The starting design is a helical minibinder of 72 residues, set against ClpS, the ATP-dependent Clp protease adaptor, from an Acidobacteriota bacterium. All the structures and binding effects described here are calculated, and none has been measured.

Target sequence: MSSAVVLPELGEEVFEGEEFRDEKEKLYYVILLNDEDHTYDYVIEMLVDLFGFDEGKAYDHTVEVDKKGHSRLVTLPLAQAERKRDQIHAYGADWRLERSQGAMAALVEPVE

Starting binder: QLDDNLERLRRDPGAAAAKANVTRLQREAARTGSPEVFRRLEQAIRRFEGTAMEEIMLRQLARIREAVAARQ

Folding the sequences together gives this model.
């Protein structure tokens, strides 16, 4: 009988860090919020440009934002989700609308 | 946690004015279709060279060119 299997540091500690510390990379939603200062064309273009969606998927998200007030666009690790939020915030005003004074808003929220 | 783009704008006192100038030129280019205005817009975007802002602005420029071309 091999005692090495039961040694504190060798066999038994294999459980220690991985399972109980939950060191998996946390994921976050990037959520686009509705506003009335951006056209459908703007939102579709932004989603194609920033997320690489095809126009159909971008349109579906645009409708969802319009009808439901928000849309979950993607799920990413924190740094990547924050980069996408920052890109949305940097996309700027809608050049089609004089009243548009800035970008749309987005949130980064943890996945449960 | 503050928006990283907003933090960068706060650290560069001319960046907000430069971004507003890009927006103004985008609207003028869309309204007029003027090659001179497009040239000025391209020059204004260079202020943001090497940043994610430049990449975004170049994509927007392409969209404006397409919109102007579709009107003709």
């Amino acid at each position: 009988m091999s005692s090495a299997v039961v040694l504190p540091e060798l066999g038994e500690e294999v459980f220690e860090g991985e399972e109980f510390r939950d060191e998996k990379e946390k994921l976050y939603y990037v959520i686009l919020l509705n506003d009335e200062d951006h056209t459908y064309d703007y939102v579709i273009e932004m989603l194609v440009d920033l997320f690489g969606f095809d126009e159909g998927k971008a349109y579906d998200h645009t409708v969802e934002v319009d009808k439901k007030g928000h849309s979950r666009l993607v799920t990413l690790p924190l740094a990547q989700a924050e980069r996408k939020r920052d890109q949305i915030h940097a996309y700027g005003a809608d050049w089609r609308l004089e009243r548009s004074q800035g970008a749309m808003a987005a949130l980064v929220e943890p996945v449960e | 946690q503050l928006d990283d783009n907003l933090e960068r704008l706060r650290r560069d006192p001319g960046a907000a004015a430069a971004k507003a100038n890009v927006t103004r030129l985008q609207r003028e280019a869309a309204r007029t279709g003027s090659p001179e205005v497009f040239r000025r817009l391209e020059q204004a975007i260079r202020r943001f060279e090497g940043t994610a802002m430049e990449e975004i602005m170049l994509r927007q420029l392409a969209r404006i060119r397409e919109a102007v071309a579709a009107r003709q």

The binder's fourth helix lies across the target's helices, with Ile56 against Leu50, Gln87 and Tyr91, and Arg63 forming a salt bridge with Asp49. Its second helix faces a target loop running from Gly92 to Gln101, where Trp95 meets the binder's Arg27, Ala30 and Ile64. Each mutant is made from the best design so far, called the template, and compared with it.

What happens when Arg8 goes to Leu? This residue, in the binder's first helix, has no lasting contact with the target.

Result: predicted binding is improved, and the mutant becomes the template. Leu8 makes no lasting contact either, but the binder's Lys19 gains a hydrogen bond to the backbone of the target's Ala90, Arg59 gains a salt bridge with Asp49, and Ile56 leaves Gln87. Any benefit is presumably indirect.

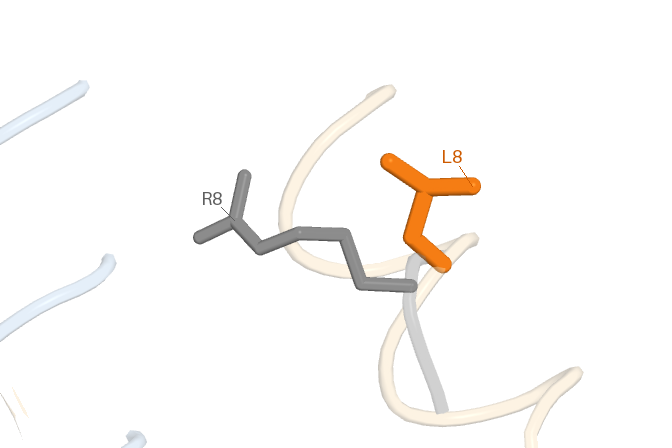
Arg8 to Leu, with the old side chain gray and the new one orange; target residues are blue in these close-ups, though none is near enough to appear here. Each close-up shows one of several predicted models, with close polar atoms joined by dashes; some don't hold up in repeat predictions, and the text doesn't count them.

How does reversing a charge, Arg27 to Glu, play out? The binder's arginine hydrogen-bonds to the target backbone at Asp94, Leu97 and Ser100, and rests against Trp95 and Glu98.

Result: a predicted loss, so the template stays. Glu27 makes none of those bonds and sits near the negative Glu98, and the binder moves. Backbone carbonyl oxygens need hydrogen-bond donors, which a carboxylate lacks, and charge repulsion probably adds to the cost.

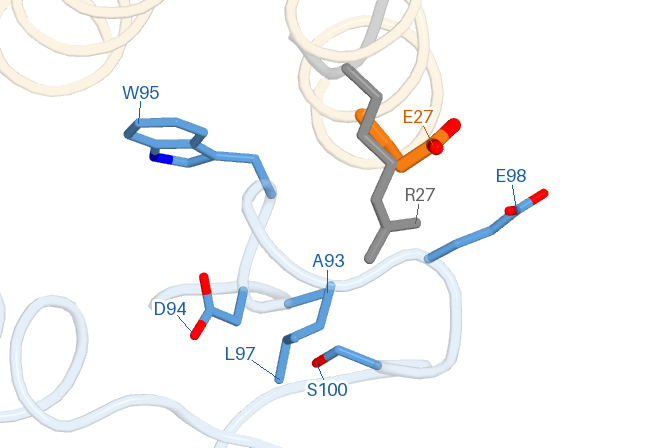
Arg27 to Glu beside the target's Asp94, Trp95, Leu97, Glu98 and Ser100.

What about Arg27 to Tyr, together with Leu6 to Ser? The arginine is bonded to the target loop, while Leu6 only grazes the target's Asp86.

Result: the mutant is predicted to bind worse and is set aside. Tyr27 lies against Leu97 and Glu98 without the backbone bonds, Ser6 has no regular partner, and the binder sits differently. The missing bonds are a plausible cause, though Ser6 may share responsibility.

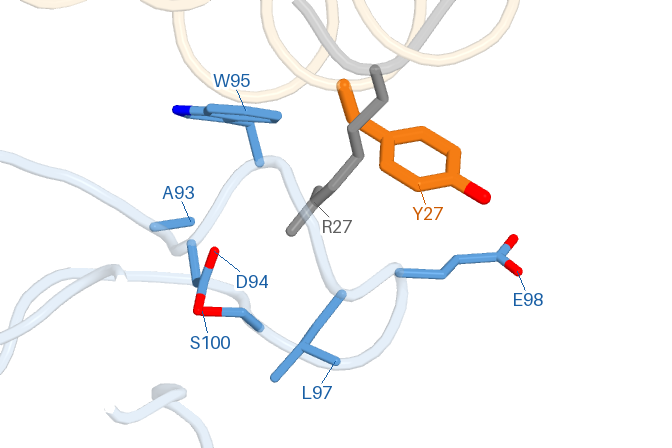
Arg27 to Tyr near the target's Asp94, Trp95, Leu97, Glu98 and Ser100.

What follows from Lys19 to Gln with Ala67 to Glu? Lys19 bonds to the backbone of the target's Ala90, and Ala67, in the fourth helix, just brushes Trp95.

Result: predicted affinity rises, and both replacements are kept. Gln19 preserves the backbone bond, while Glu67 settles against Trp95 and forms a salt bridge with the target's Arg96. The binder's Gln26 also meets Trp95. The new charge pair is an attractive explanation, but neither replacement is tested alone.

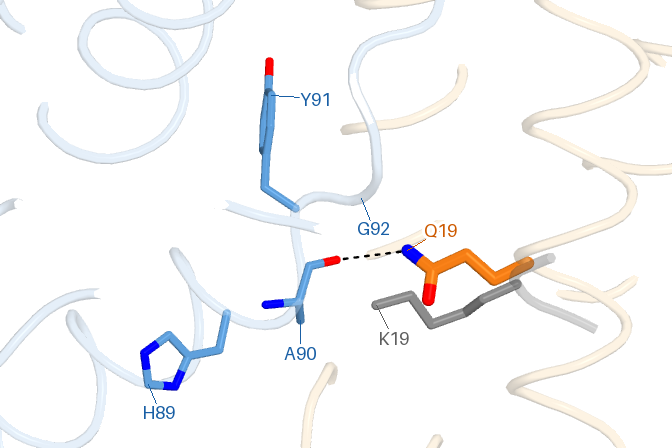
Lys19 to Gln beside the target's His89, Ala90, Tyr91 and Gly92.

How does the second helix take Ala20 to Lys and Ala30 to Leu? Ala20 has no consistent target contact, and Ala30 touches the target's Trp95.

Result: the modelled interaction gets stronger, making this the template. Lys20 finds no steady partner, and Leu30 stays against Trp95. A larger hydrophobic side chain could cover more of the tryptophan ring, although the gain belongs to the pair.

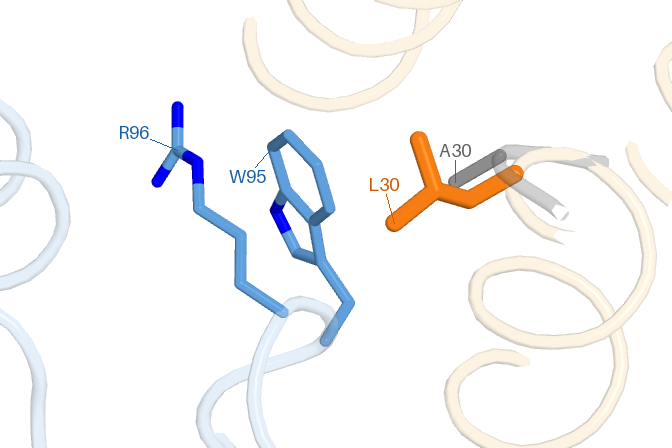
Ala30 to Leu next to the target's Trp95 and Arg96.

What do Arg27 to Gln and Arg31 to Ile do together? Arg27 holds the target loop by its backbone, and Arg31 makes only glancing contact with the target's Glu98.

Result: predicted binding is reduced, and neither is kept. Gln27 retains Trp95 and the bond to Leu97 but loses those to Asp94 and Ser100; Ile31 still only skims Glu98. A shorter, neutral donor may serve this loop less well, and both replacements remove positive charge near Glu98.

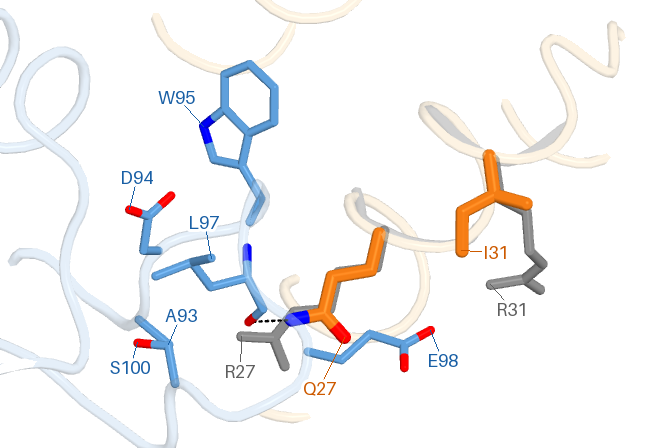
Arg27 to Gln and Arg31 to Ile, with the target's Asp94, Trp95, Leu97, Glu98 and Ser100.

What if two side chains are trimmed, Arg10 to Ala and Leu30 to Ala? In the template, Arg10 forms a salt bridge with the target's Asp86, and Leu30 leans on Trp95.

Result: predicted binding is essentially unchanged, and the template stands. The salt bridge goes, but Ala30 still touches Trp95. The binder repositions, with Gln60 settling against the target's Tyr91 as Asp3 and Leu6 leave Arg83 and Asp86. Repositioning may offset the losses, but the result cautions against crediting Leu30 for the earlier gain.

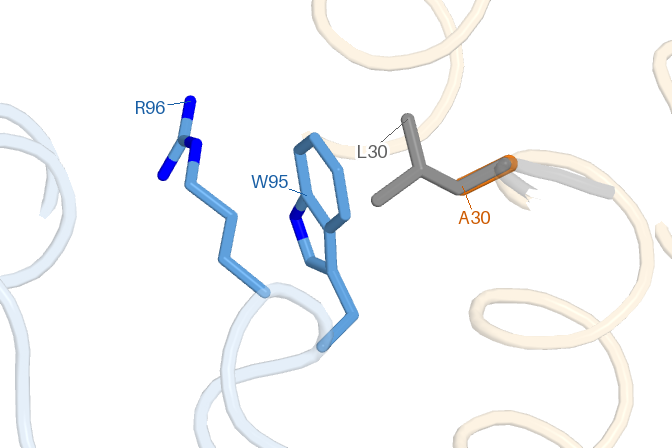
Leu30 to Ala beside the target's Trp95 and Arg96.

How does Arg27 to Tyr fare when paired with Gln19 to Val? Both original side chains bond to the target's backbone, Gln19 at Ala90 and Arg27 along the loop.

Result: a large predicted loss, and the mutant is dropped. No reliable bound arrangement emerges, so its contacts cannot be read. Valine has no side-chain donor, and tyrosine missed the loop's backbone earlier, so giving up both attachments together may be too much.

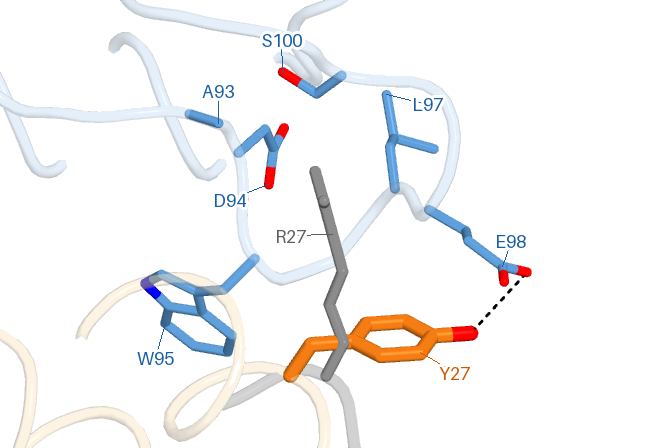
Arg27 to Tyr, shown with the target's Asp94, Trp95, Leu97, Glu98 and Ser100.

What comes of Leu2 to Tyr with Arg63 to Lys? Leu2 rests on the target's Gln87, while Arg63 touches Glu45 and Trp95 and pairs with Asp49.

Result: predicted affinity falls, so the template is retained. Tyr2 has no stable contact, and Lys63 keeps only Trp95. The binder's Gln60 loses its bond to the Tyr91 backbone and Asp3 leaves Arg83, although Ile56 gains Asp49 and Gln60 gains Trp95. Lysine keeps the charge but may lack the reach for Asp49; Tyr2 could also contribute.

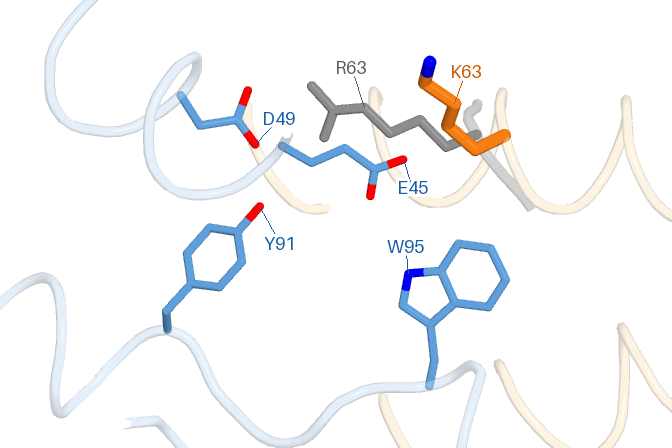
Arg63 to Lys among the target's Glu45, Asp49, Tyr91 and Trp95.

And Arg27 to Lys with Leu30 to Phe? Both binder residues touch the target's Trp95, and Arg27 also bonds to the backbone of Asp94, Leu97 and Ser100.

Result: a predicted gain, and both enter the template. Lys27 lies along Trp95 and Glu98 and bonds to the backbone of Glu98 and Ser100. Phe30 reaches Arg96 as well as Trp95. Lysine remains a long, positive donor, and the ring adds a broad surface, so either could help. The binder's Glu67 now sits near the like-charged Asp41 and Glu45, without cancelling the gain.

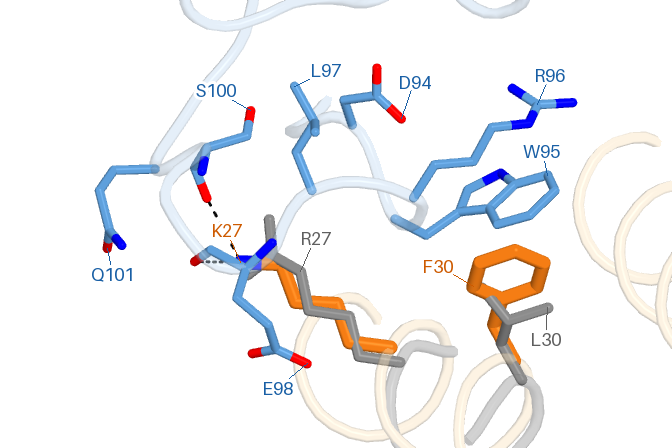
Arg27 to Lys and Leu30 to Phe against the target loop, including Trp95, Arg96, Glu98 and Ser100.

What is the effect of Gln60 to Tyr? From the binder's fourth helix, this glutamine hydrogen-bonds to the backbone of the target's Tyr91.

Result: the mutant is predicted to bind far worse and is discarded. It cannot be placed on the target with any certainty. A rigid, bulky ring probably fits poorly where a flexible side chain reaches in to the backbone.

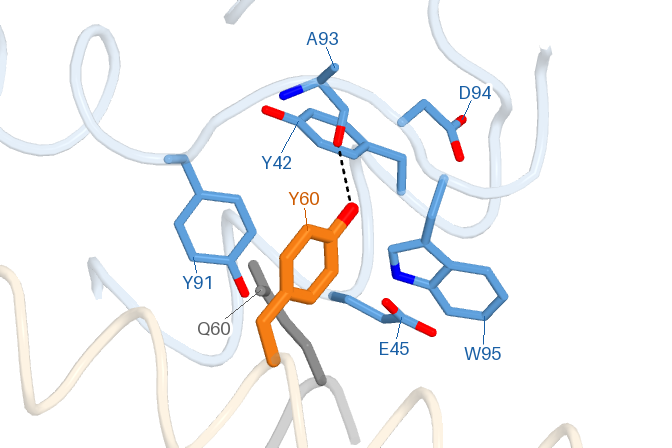
Gln60 to Tyr with the target's Tyr42, Glu45, Tyr91, Asp94 and Trp95.

What about Gln60 to Lys, along with Lys20 to Arg? Gln60 has its bond to the target's Tyr91, and Lys20 has no regular partner.

Result: the modelled interaction is about as strong as before, and the template is unaltered. Lys60 keeps the backbone bond and lies against Tyr91 and Trp95, while Arg20 makes no lasting contact. This suggests that position 60 accepts a flexible donor, charged or neutral.

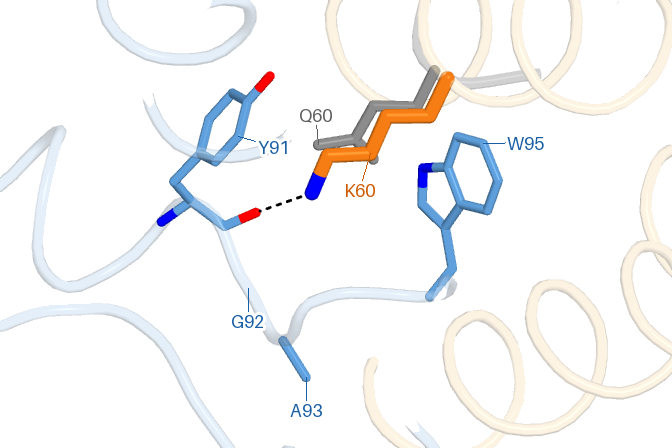
Gln60 to Lys near the target's Tyr91, Gly92, Ala93 and Trp95.

How does the interface respond to Ile64 to Tyr? The binder's isoleucine sits against the target's Trp95.

Result: predicted affinity falls sharply, and Ile64 stays. Tyr64 touches Glu45, Trp95 and Arg96 and hydrogen-bonds to Glu45 and Arg96, while the binder's Gln26, Leu41 and Gln60 form new interactions with Trp95. But the binder is displaced: Leu2 leaves Gln87, Asp3 loses its salt bridge with Arg83, and Gln19 loses its bond to Ala90. The larger ring seems to win local contacts at the expense of the overall fit.

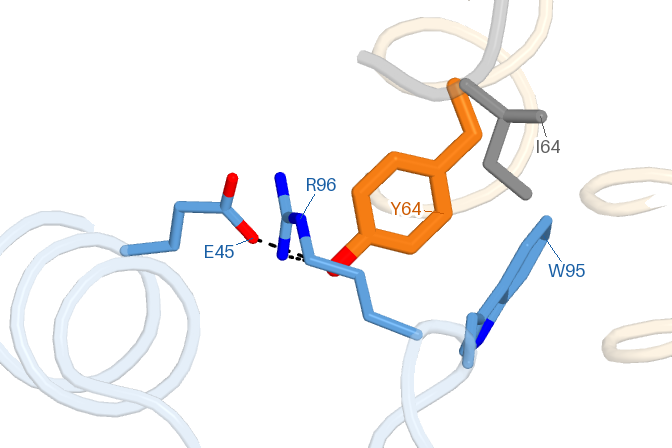
Ile64 to Tyr beside the target's Glu45, Trp95 and Arg96.

What does Phe30 to Met do? The binder's phenylalanine spans the target's Trp95 and Arg96.

Result: the modelled interaction gets weaker, so Phe30 remains. Met30 keeps Trp95 but loses Arg96. This single replacement suggests that a flat ring suits the spot better than a flexible hydrophobic chain.

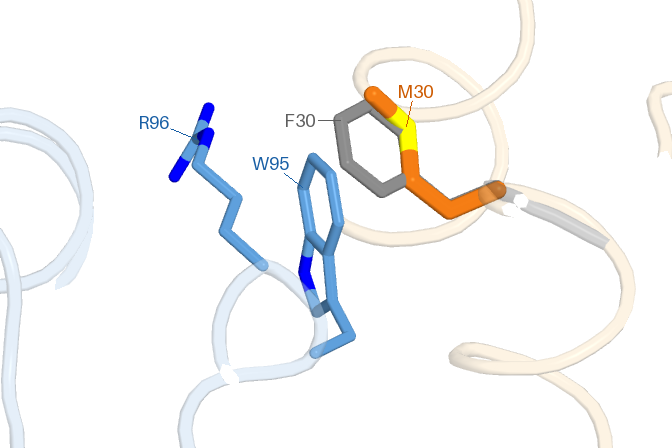
Phe30 to Met with the target's Trp95 and Arg96.

And Phe30 to Tyr? This adds a hydroxyl to the ring that meets the target's Trp95 and Arg96.

Result: predicted binding is much the same, and the template keeps Phe30. Tyr30 touches the same residues and adds no hydrogen bond to the target, so the ring appears to be what counts.

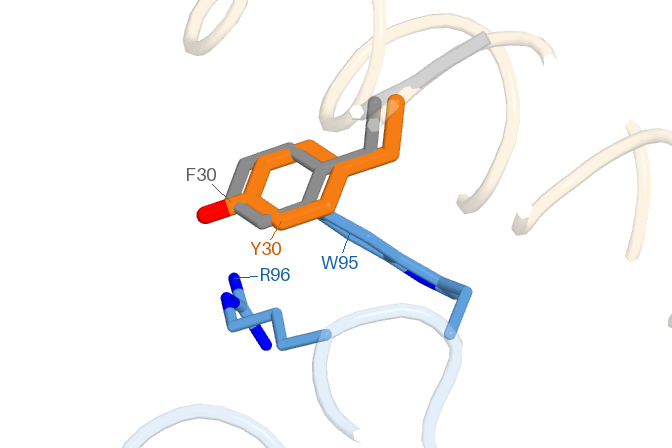
Phe30 to Tyr with the target's Trp95 and Arg96.

What happens with two hydrophobic replacements, Gln19 to Phe and Lys20 to Ile? Gln19 bonds to the backbone of the target's Ala90, while Lys20 has no steady contact.

Result: a predicted loss, and the pair is not carried forward. Phe19 rests on Gly92 but cannot make the hydrogen bond, and Ile20 remains without a partner. The binder's Ile56 gains Leu50, but Leu2 leaves Gln87 and the salt bridge from Asp3 to Arg83 breaks. Position 19 may need a donor, though Ile20's part is unresolved.

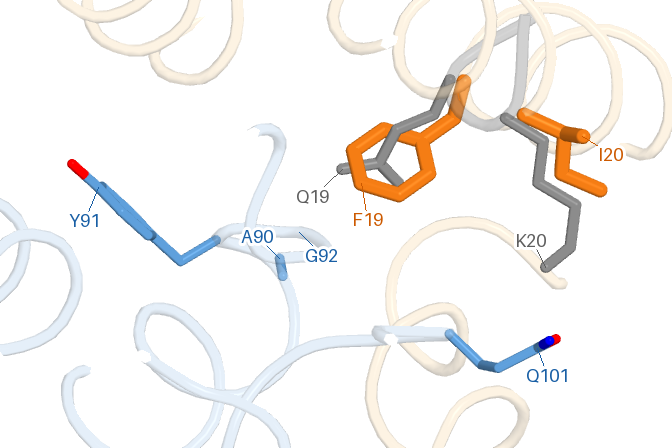
Gln19 to Phe near the target's Ala90, Tyr91, Gly92 and Gln101.

How do Leu2 to Thr and Arg63 to Tyr compare with the template? Leu2 touches the target's Gln87, and Arg63 lies against Glu45 and forms a salt bridge with Asp49.

Result: predicted affinity holds about level, and the template stays. Tyr63 touches Glu45, Asp49 and Trp95 and hydrogen-bonds to Asp49, while the binder's Ile56 and Arg59 gain contact with Leu50 and Asp49. Thr2 has no lasting contact, and Asp3 loses its salt bridge with Arg83. Reaching Asp49 may matter more than carrying a charge.

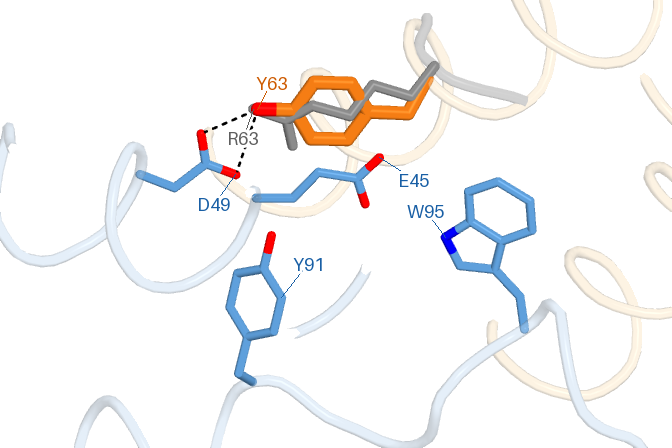
Arg63 to Tyr among the target's Glu45, Asp49, Tyr91 and Trp95.

The best design overall carries Arg8 to Leu, Lys19 to Gln, Ala20 to Lys, Arg27 to Lys, Ala30 to Phe and Ala67 to Glu. It is predicted to bind far better than the start, with a confidently modelled interface.

Final binder: QLDDNLELLRRDPGAAAAQKNVTRLQKEAFRTGSPEVFRRLEQAIRRFEGTAMEEIMLRQLARIREEVAARQ

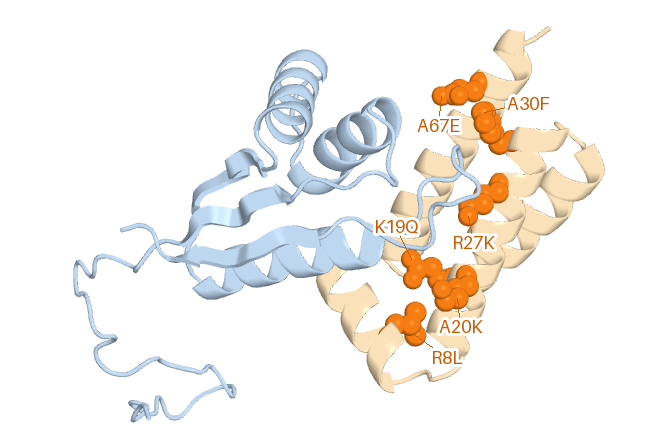
The final complex, with the target pale blue, the binder pale orange and the side chains that differ from the start as orange spheres.

For this target, the predictions favor a binder that surrounds Trp95 and offers hydrogen bonds to the nearby backbone. Around the tryptophan, that means an aromatic ring at binder position 30, Phe or Tyr, that also reaches Arg96, and the compact Ile at 64. Glu67 can pair with Arg96, though it arrived with another replacement. For the backbone, they favor a long, positive donor at 27, Lys or Arg, and flexible donors at 19 and 60, such as Gln or Lys.

Along the target's helices, the favored design has Ile56 against Tyr91 and Arg59 and Arg63 paired with Asp49; Tyr63, which also reaches Asp49, appears tolerable. The predictions argue against a negative charge at 27 and tyrosine at 60 or 64, and, less directly, against neutral side chains at 27, hydrophobic ones at 19 and lysine at 63.